Scientist: A leucine on one of the target's helices touches a whole cluster of binder side chains. The target is an endonuclease from the Terrabacteria group, possibly just one domain of it, and the design is a 78-residue minibinder.

The target sequence is: MATVYLLHFARPISDAHTTQHYLGSTADLEKRLHQHQTGQSQARLPTVAHDLGIEMILARTWRGGHDLERRLKNRHEGKRLCPICNPRALARAGAQEK

The starting binder is: SYSEIRSLLKRIIRALESGDRAGAKRLLRELKEAAERHGSPLAKQIAQFARHILRNADRPSFDVLIVWVENMLDQVEQ

The predicted pose of the binder on its target:
């Protein structure tokens, strides 16, 4: 089963850019997370974050593959999808009044 | 096996739903420790997220905390 995942960086990788998120897709989430955690993912932004010692948090996953990843990238900024930056990203689907 | 982690996540949700902040914090500490013992790449992420919550436990509303814990539960229930 393919998984789309969102990483949240604890801080931006540079002062010039506010990017704090990375969207990816994988057939094996455990293996992919290991690659990110060891700086061996070959993805530019997560590798830069890893080399700078910036904490990367697995903020969200979806069931889906590359087509879903591309739709999410095309329609949304990462911070709007991220429950750490935007708690409403998850709450609308499953929340009831409390 | 993620069974211990899943059980703790469910217990944290119930504590938060009942307004038991102190109980939820104790269970979050237990979750972090269980995830650290498990050691898988996903468990390491759960431990990291639990630590984030514990360091910021007084800032988010209970509704936000429930959402964050449900997000972790979804990750281990795939």
């Amino acid at each position: 089963m393919a998984t789309v995942y969102l990483l949240h960086f604890a801080r931006p990788i540079s002062d010039a850019h506010t990017t704090q998120h990375y969207l990816g897709s994988t057939a094996d989430l455990e293996k992919r997370l290991h690659q990110h955690q060891t700086g061996q993912s070959q993805a530019r932004l997560p590798t830069v974050a890893h080399d700078l010692g910036i904490e990367m948090i697995l903020a969200r996953t979806w069931r889906g593959g590359h087509d879903l990843e591309r739709r999410l990238k095309n329609r949304h900024e990462g911070k709007r999808l991220c429950p750490i930056c935007n708690p409403r990203a998850l709450a609308r689907a499953g929340a009831q009044e409390k | 096996s993620y069974s211990e982690i899943r059980s703790l996540l469910k217990r944290i949700i119930r504590a938060l739903e009942s307004g038991d902040r102190a109980g939820a914090k104790r269970l979050l500490r237990e979750l972090k420790e269980a995830a650290e013992r498990h050691g898988s790449p996903l468990a390491k992420q759960i431990a990291q997220f639990a630590r984030h919550i514990l360091r910021n436990a007084d800032r988010p509303s209970f509704d936000v905390l429930i959402v964050w814990v449900e997000n972790m539960l979804d990750q281990v229930e795939q």

How do they meet?

Colleague: That leucine is L33. The binder's third helix lies against it, the nearby target residues E30, H34 and Q37, and the target stretch from E55 to L58. Its fourth helix reaches the target's L58 and A59 and loop residues P83, I84, P87 and L90. All structures and outcomes here come from computational prediction, with no laboratory measurement behind them. Each step is compared with the parent sequence, the best design so far.

Scientist: What happens with Q45D/V64S?

Colleague: Binder Q45 rests against target L33, I57 and L58 and hydrogen-bonds to the backbone of M56 and L58, while V64 touches target P87. Predicted affinity falls sharply, and no reliable pose emerges. Aspartate may be too short and charged for this greasy patch, though V64S could contribute.

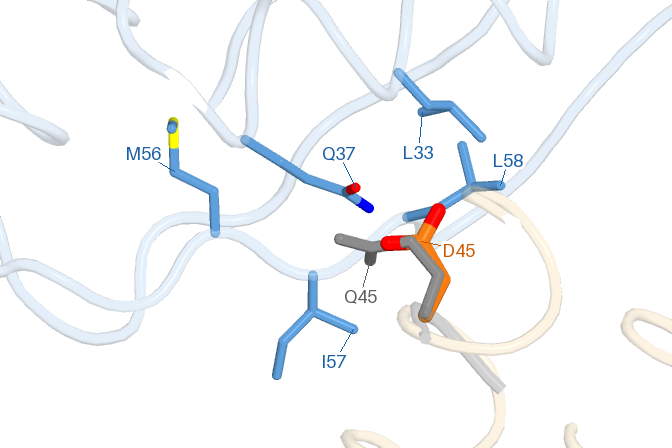
Q45D, overlaid on the parent pose near target L33, I57 and L58, with the old side chain gray, the new one orange and target residues blue. The close-ups each come from a single predicted structure, whose polar contacts are dashed; the text goes by what most predictions agree on, which may be fewer bonds.

Scientist: And L42H/Q48V/W68F?

Colleague: Binder L42 contacts target E30 and L33, and Q48 touches target E55. W68 leans on target I84 and hydrogen-bonds to the backbone of P83. The combination is predicted to diminish binding greatly, leaving the pose uncertain. Phenylalanine lacks tryptophan's hydrogen-bond donor, one possible cause among several.

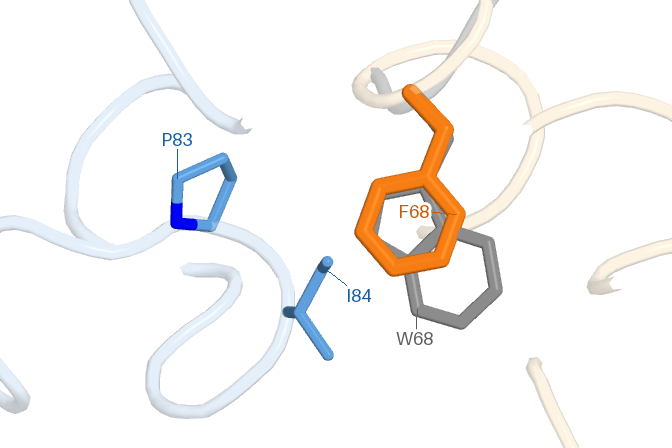
W68F, overlaid on the parent pose beside target P83 and I84.

Scientist: What about Q45F/W68P/Q75M?

Colleague: Along with Q45 and W68, this replaces binder Q75, which lies against target L58. Predicted affinity falls steeply, with no dependable pose. A bulky ring at 45 and a proline in the fourth helix are both plausible liabilities.

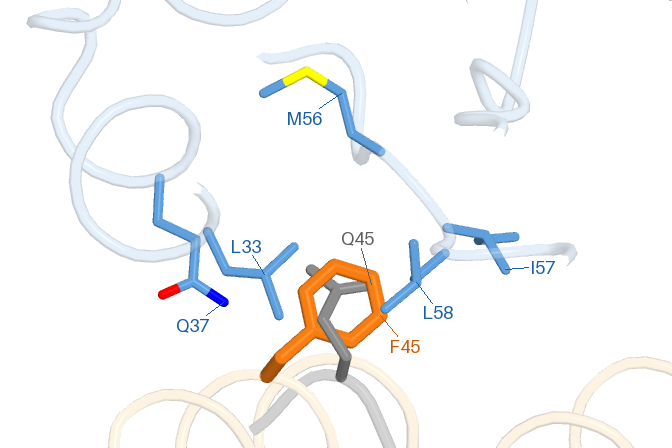
Q45F among target L33, Q37, M56, I57 and L58.

Scientist: How does F49H/N71T fare?

Colleague: Binder F49 bridges target I57 and I84, while N71 hydrogen-bonds to the backbone of target A59 and touches L90. Predicted affinity falls, and the binder's placement is unclear. A more polar ring may suit those isoleucines poorly, but neither mutation is isolated.

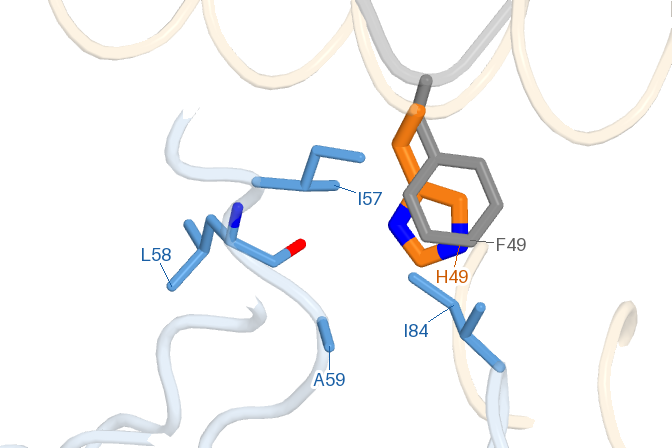
F49H near target I57, L58, A59 and I84.

Scientist: What does Q45L do alone?

Colleague: It swaps the glutamine bonded to the target's M56 and L58 backbone for a branched hydrocarbon. Predicted affinity falls a long way, without a trustworthy pose. Hydrophobicity alone seems insufficient here: leucine gives up the hydrogen bonds and may lack the shape to compensate.

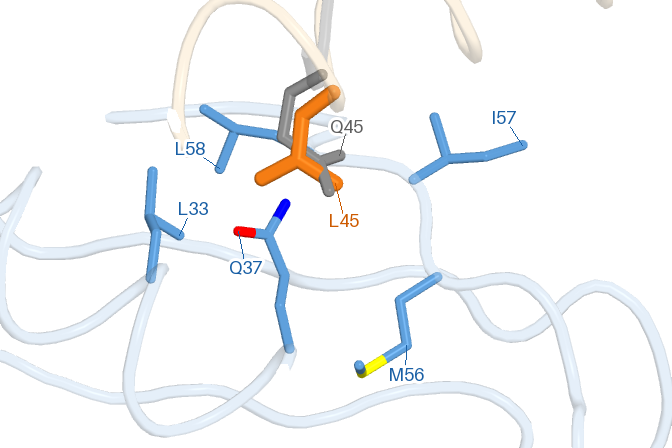
Q45L beside target L33, M56, I57 and L58.

Scientist: And P41H?

Colleague: Binder P41, early in the third helix, nestles against target E30, L33 and H34, with a backbone hydrogen bond to Q37. The mutation is predicted to diminish binding. Histidine touches all these residues and hydrogen-bonds to target E30, H34 and Q37, so the contacts don't explain the loss. Proline's rigidity may matter.

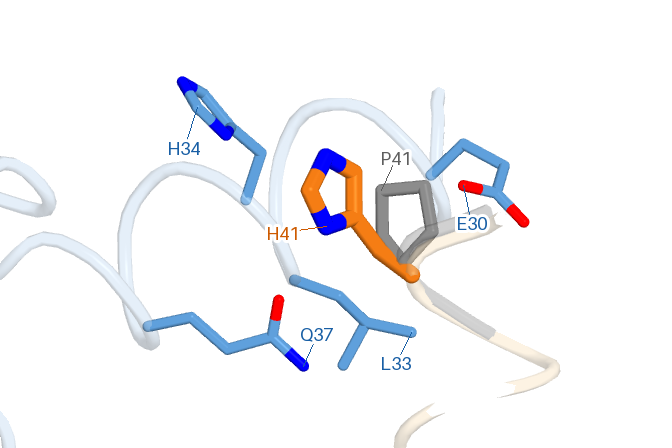
P41H against target E30, L33, H34 and Q37.

Scientist: What about P41Y?

Colleague: This puts a larger ring where proline meets the target helix. Predicted affinity falls heavily, and no convincing pose remains. The spot may have too little room for tyrosine.

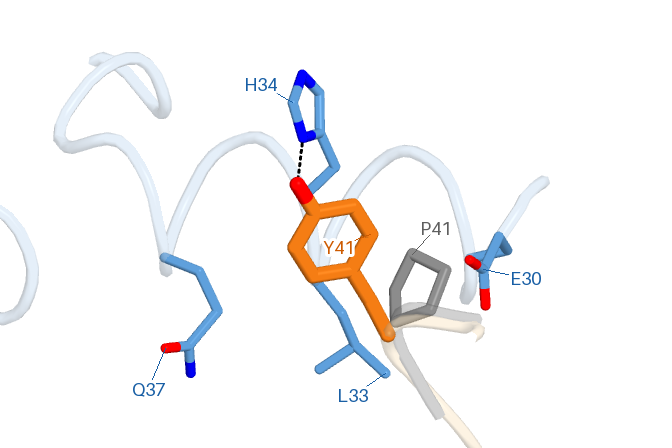
P41Y with target E30, L33, H34 and Q37.

Scientist: What comes of Q45M?

Colleague: Again the glutamine that touches target L33, I57 and L58 is replaced. Predicted affinity rises, and this becomes the parent sequence. Methionine loses the hydrogen bonds to the backbone but keeps the packing and adds target Q37. Like glutamine, it is long and flexible, which probably lets it settle where leucine cannot.

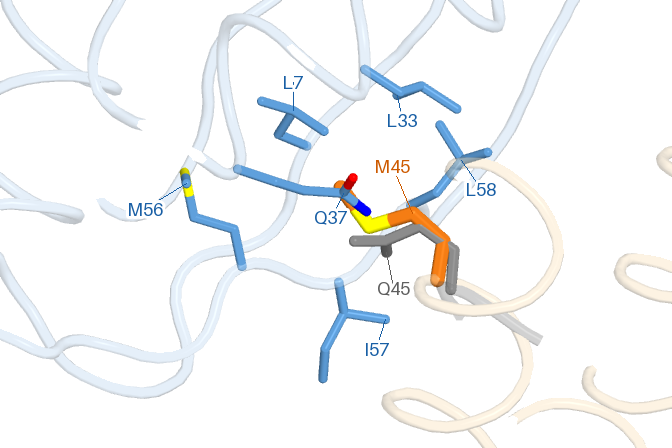
Q45M amid target L7, L33, Q37, I57 and L58.

Scientist: With M45 in place, what does P41L/L42K/R55M do?

Colleague: Binder P41 and L42 both meet target E30 and L33, while binder R55 only grazes target E55. This step is predicted to diminish binding severely, and the pose is unresolved. Losing proline or placing a charge beside target L33 could be responsible.

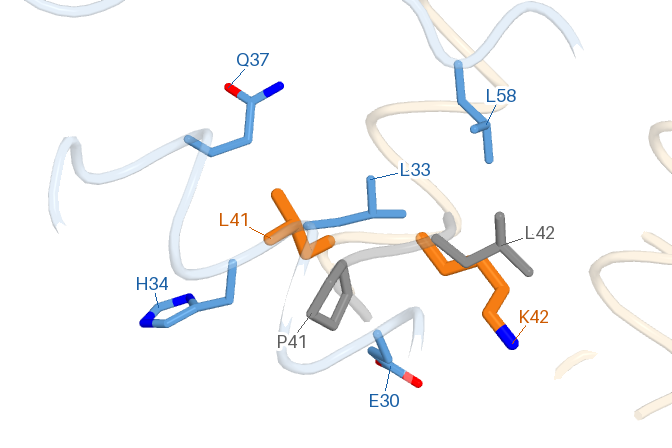
P41L and L42K near target E30, L33, H34 and Q37.

Scientist: And R51K/N71S?

Colleague: Binder R51 forms a salt bridge with target E55, and N71 contacts target A59 and L90. The pair is predicted to boost binding, so both mutations join the parent sequence. Lysine keeps the salt bridge, and serine keeps the bond to the A59 backbone. Serine no longer reaches L90, though, and binder W68 loses packing against target P83, so the contacts leave the gain unexplained.

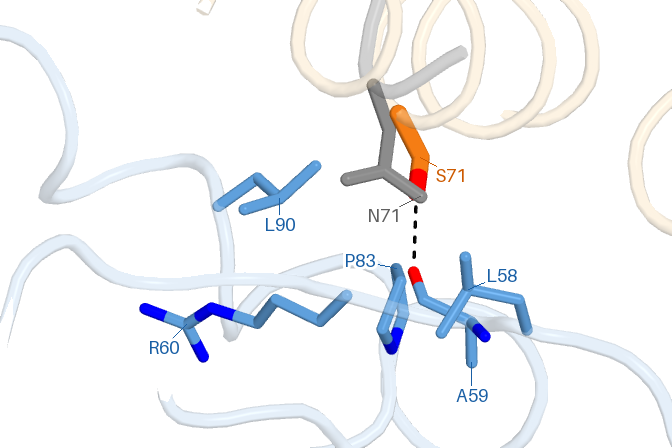
N71S beside target A59, P83 and L90.

Scientist: How about Q48K/W68P?

Colleague: Binder Q48 now only brushes target E55, M56 and I57, while W68 holds target P83 and I84. Predicted affinity falls. Lysine remains peripheral, proline touches P83 without the hydrogen bond, and binder F49 loses target I84. A looser hold on that loop is a likely cause, although Q48K may share the blame.

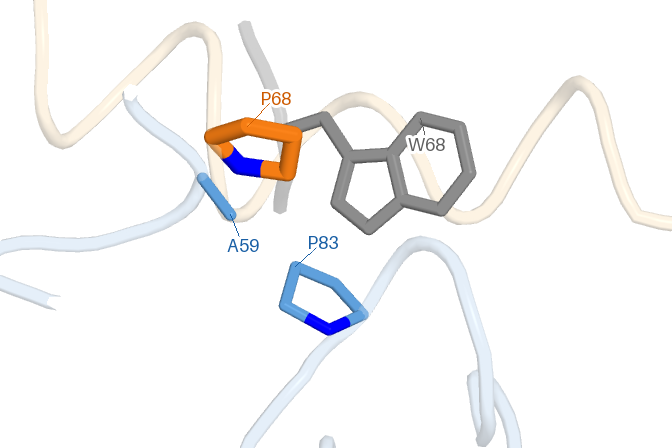
W68P near target A59 and P83, with the parent binder overlaid on the new pose.

Scientist: What does P41I give?

Colleague: It replaces the proline facing target E30, L33 and H34 with a branched side chain. Predicted affinity falls. Isoleucine keeps those neighbors but loses the backbone hydrogen bond to target Q37. Binder Q48 gains a bond to Q37, while L42 slips off target L33. Compact proline seems to seat this helix end better.

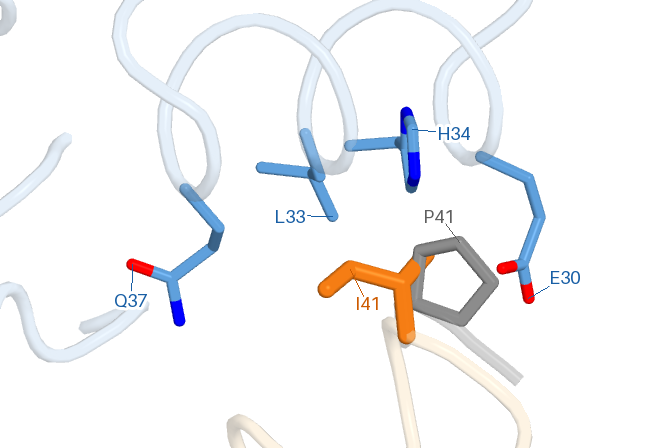
P41I facing target E30, L33, H34 and Q37.

Scientist: And V67A?

Colleague: Binder V67, on the fourth helix, lies against target P87 and L90. Predicted affinity is essentially unchanged, and the parent sequence keeps valine. Alanine scarcely reaches L90, while binder F49 picks up target A59. Valine's contacts appear dispensable or easily offset.

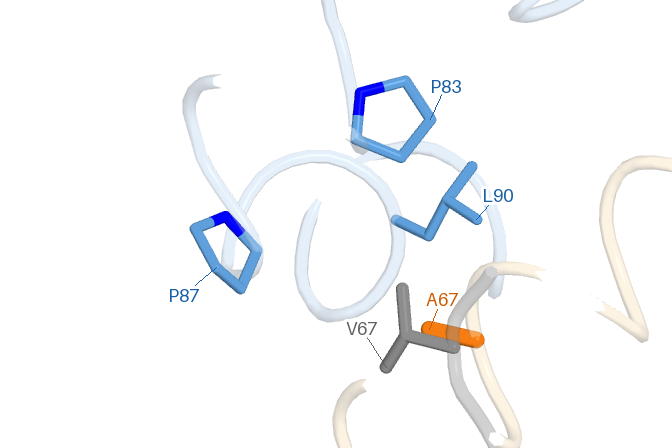
V67A near target P83, P87 and L90.

Scientist: What happens with Q48Y?

Colleague: The glutamine only skims target E55, M56 and I57. Tyrosine is predicted to diminish binding. Yet it packs against E55 and I57, binder M45 gains target M56, and V64 gains target L90. The contacts offer no clear reason, and they show that more touching need not mean a better design.

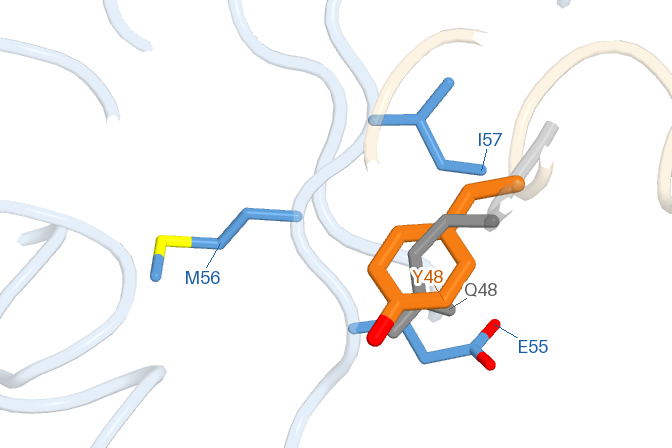
Q48Y alongside target E55, M56 and I57.

Scientist: And W68R?

Colleague: This changes only the tryptophan that bonds to target P83 and covers I84. Predicted affinity falls drastically, with no credible pose. That hydrophobic stretch of loop probably prefers a broad ring to a flexible, charged chain.

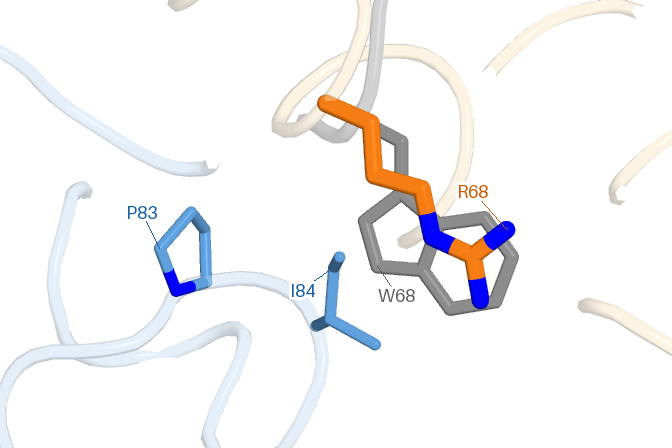
W68R, overlaid on the parent pose by target P83 and I84.

Scientist: How does Q75V turn out?

Colleague: Binder Q75 touches target L58 and now hydrogen-bonds to its backbone. Predicted affinity holds about level, so glutamine stays. Valine loses that bond but contacts target L58, R60 and T61. Binder Q78 also engages target T61, and H52 meets target I84. The gains and the loss may cancel.

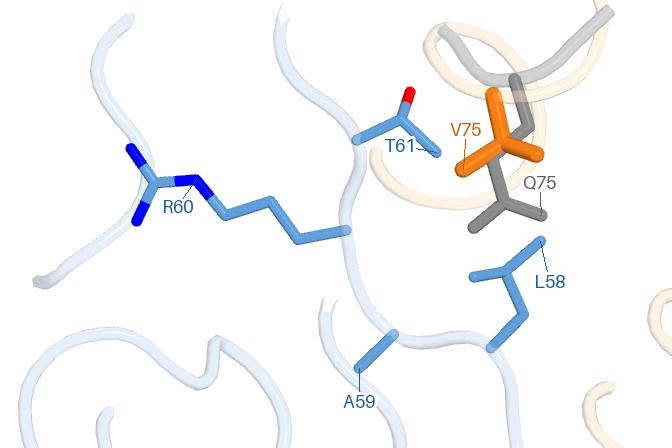
Q75V beside target L58, A59, R60 and T61.

Scientist: What about M45Q/Q48K?

Colleague: Binder M45 sits among target L33, Q37, I57 and L58, with Q48 at the fringe. Together the mutations are predicted to diminish binding. Glutamine recovers its bonds to the target backbone, and lysine touches target E55. This fits methionine's earlier advantage, though lysine may also carry a cost.

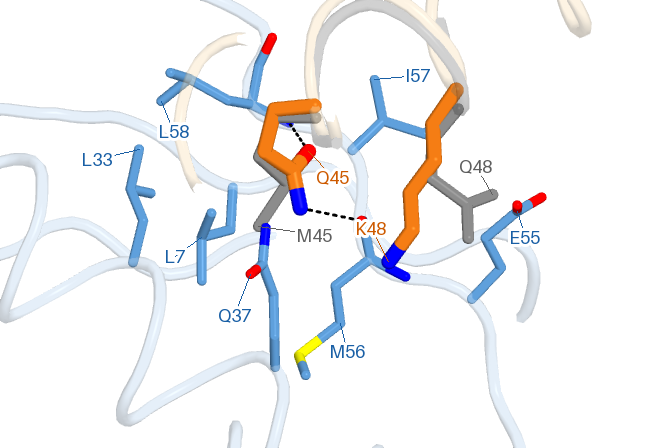
M45Q and Q48K near target L33, Q37, E55, M56 and L58.

Scientist: And P41G/R55P/S71M?

Colleague: Binder P41 meets the target helix, R55 now forms a salt bridge with target E55, and S71 bonds to the backbone of target A59. Predicted affinity falls sharply, and the binder cannot be placed with confidence. Glycine and proline could destabilize the third helix, and methionine could crowd the target strand.

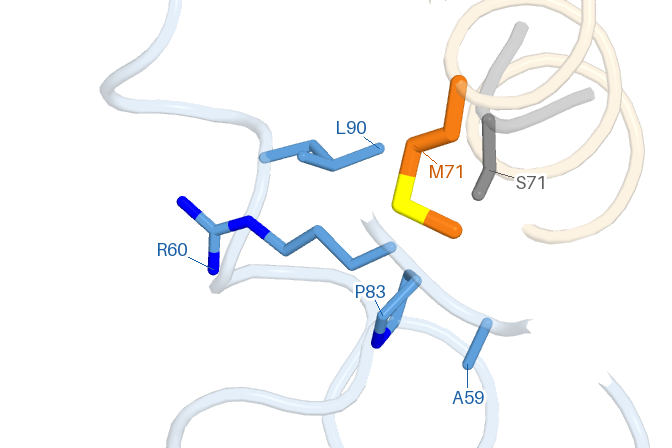
S71M, overlaid on the parent pose near target A59, R60, P83 and L90.

Scientist: What does Q48L/I53V/S61P do?

Colleague: Binder Q48 lightly touches target E55, M56 and I57. Neither I53, in the third helix, nor S61, in a binder loop, has a consistent target contact. Predicted affinity rises, and all three mutations are kept. Leucine packs against target E55, while V53 and P61 still lack steady contacts. Binder F49 gains target A59, H52 gains target I84, and S71 gains target P83. The helices may seat differently, but no single mutation can take the credit.

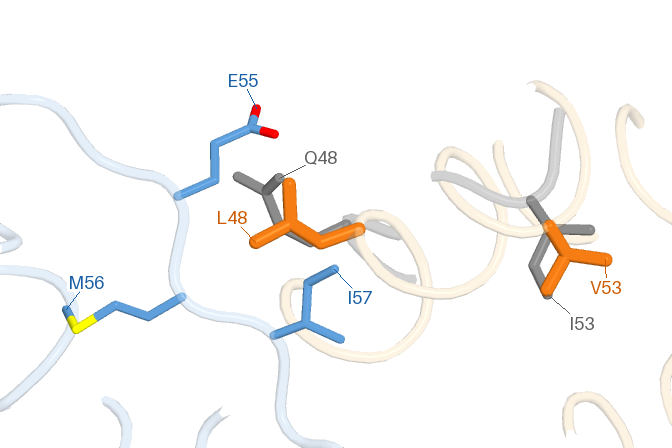
Q48L and I53V with target E55, M56 and I57.

Scientist: Which design is best overall?

Colleague: The one carrying Q45M/Q48L/R51K/I53V/S61P/N71S. Its predicted affinity is far above that of the start, and its interface is modelled with confidence.

Its sequence is: SYSEIRSLLKRIIRALESGDRAGAKRLLRELKEAAERHGSPLAKMIALFAKHVLRNADRPPFDVLIVWVESMLDQVEQ

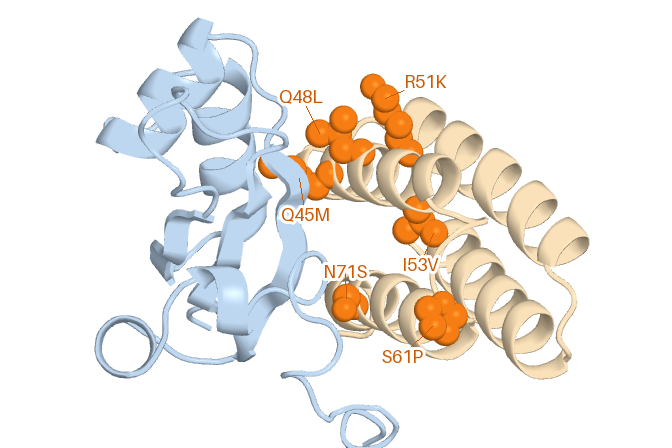
The whole final complex, with the target pale blue, the binder pale orange and side chains that differ from the start as orange spheres.

Scientist: So what does this target want from a binder?

Colleague: The predictions favor a long, flexible, hydrophobic methionine at binder position 45, against target L33, Q37, I57 and L58. That is the only gain traced to a single mutation. They also favor compact proline at 41 against the target helix, and tryptophan at 68, bonding to the backbone of target P83 while covering I84.

With less direct evidence, they support leucine at 42 beside target L33, phenylalanine at 49 between target I57 and I84, a positive charge at 51 for target E55, and a small serine at 71. Leucine at 48 belongs to a favorable combination, whereas tyrosine there is disfavored. Positions 67 and 75 tolerate the smaller side chains tried.

The predictions argue against leucine at 45, bulkier residues at 41 and arginine at 68. They also caution against new prolines within the helices, although these appear only alongside other mutations.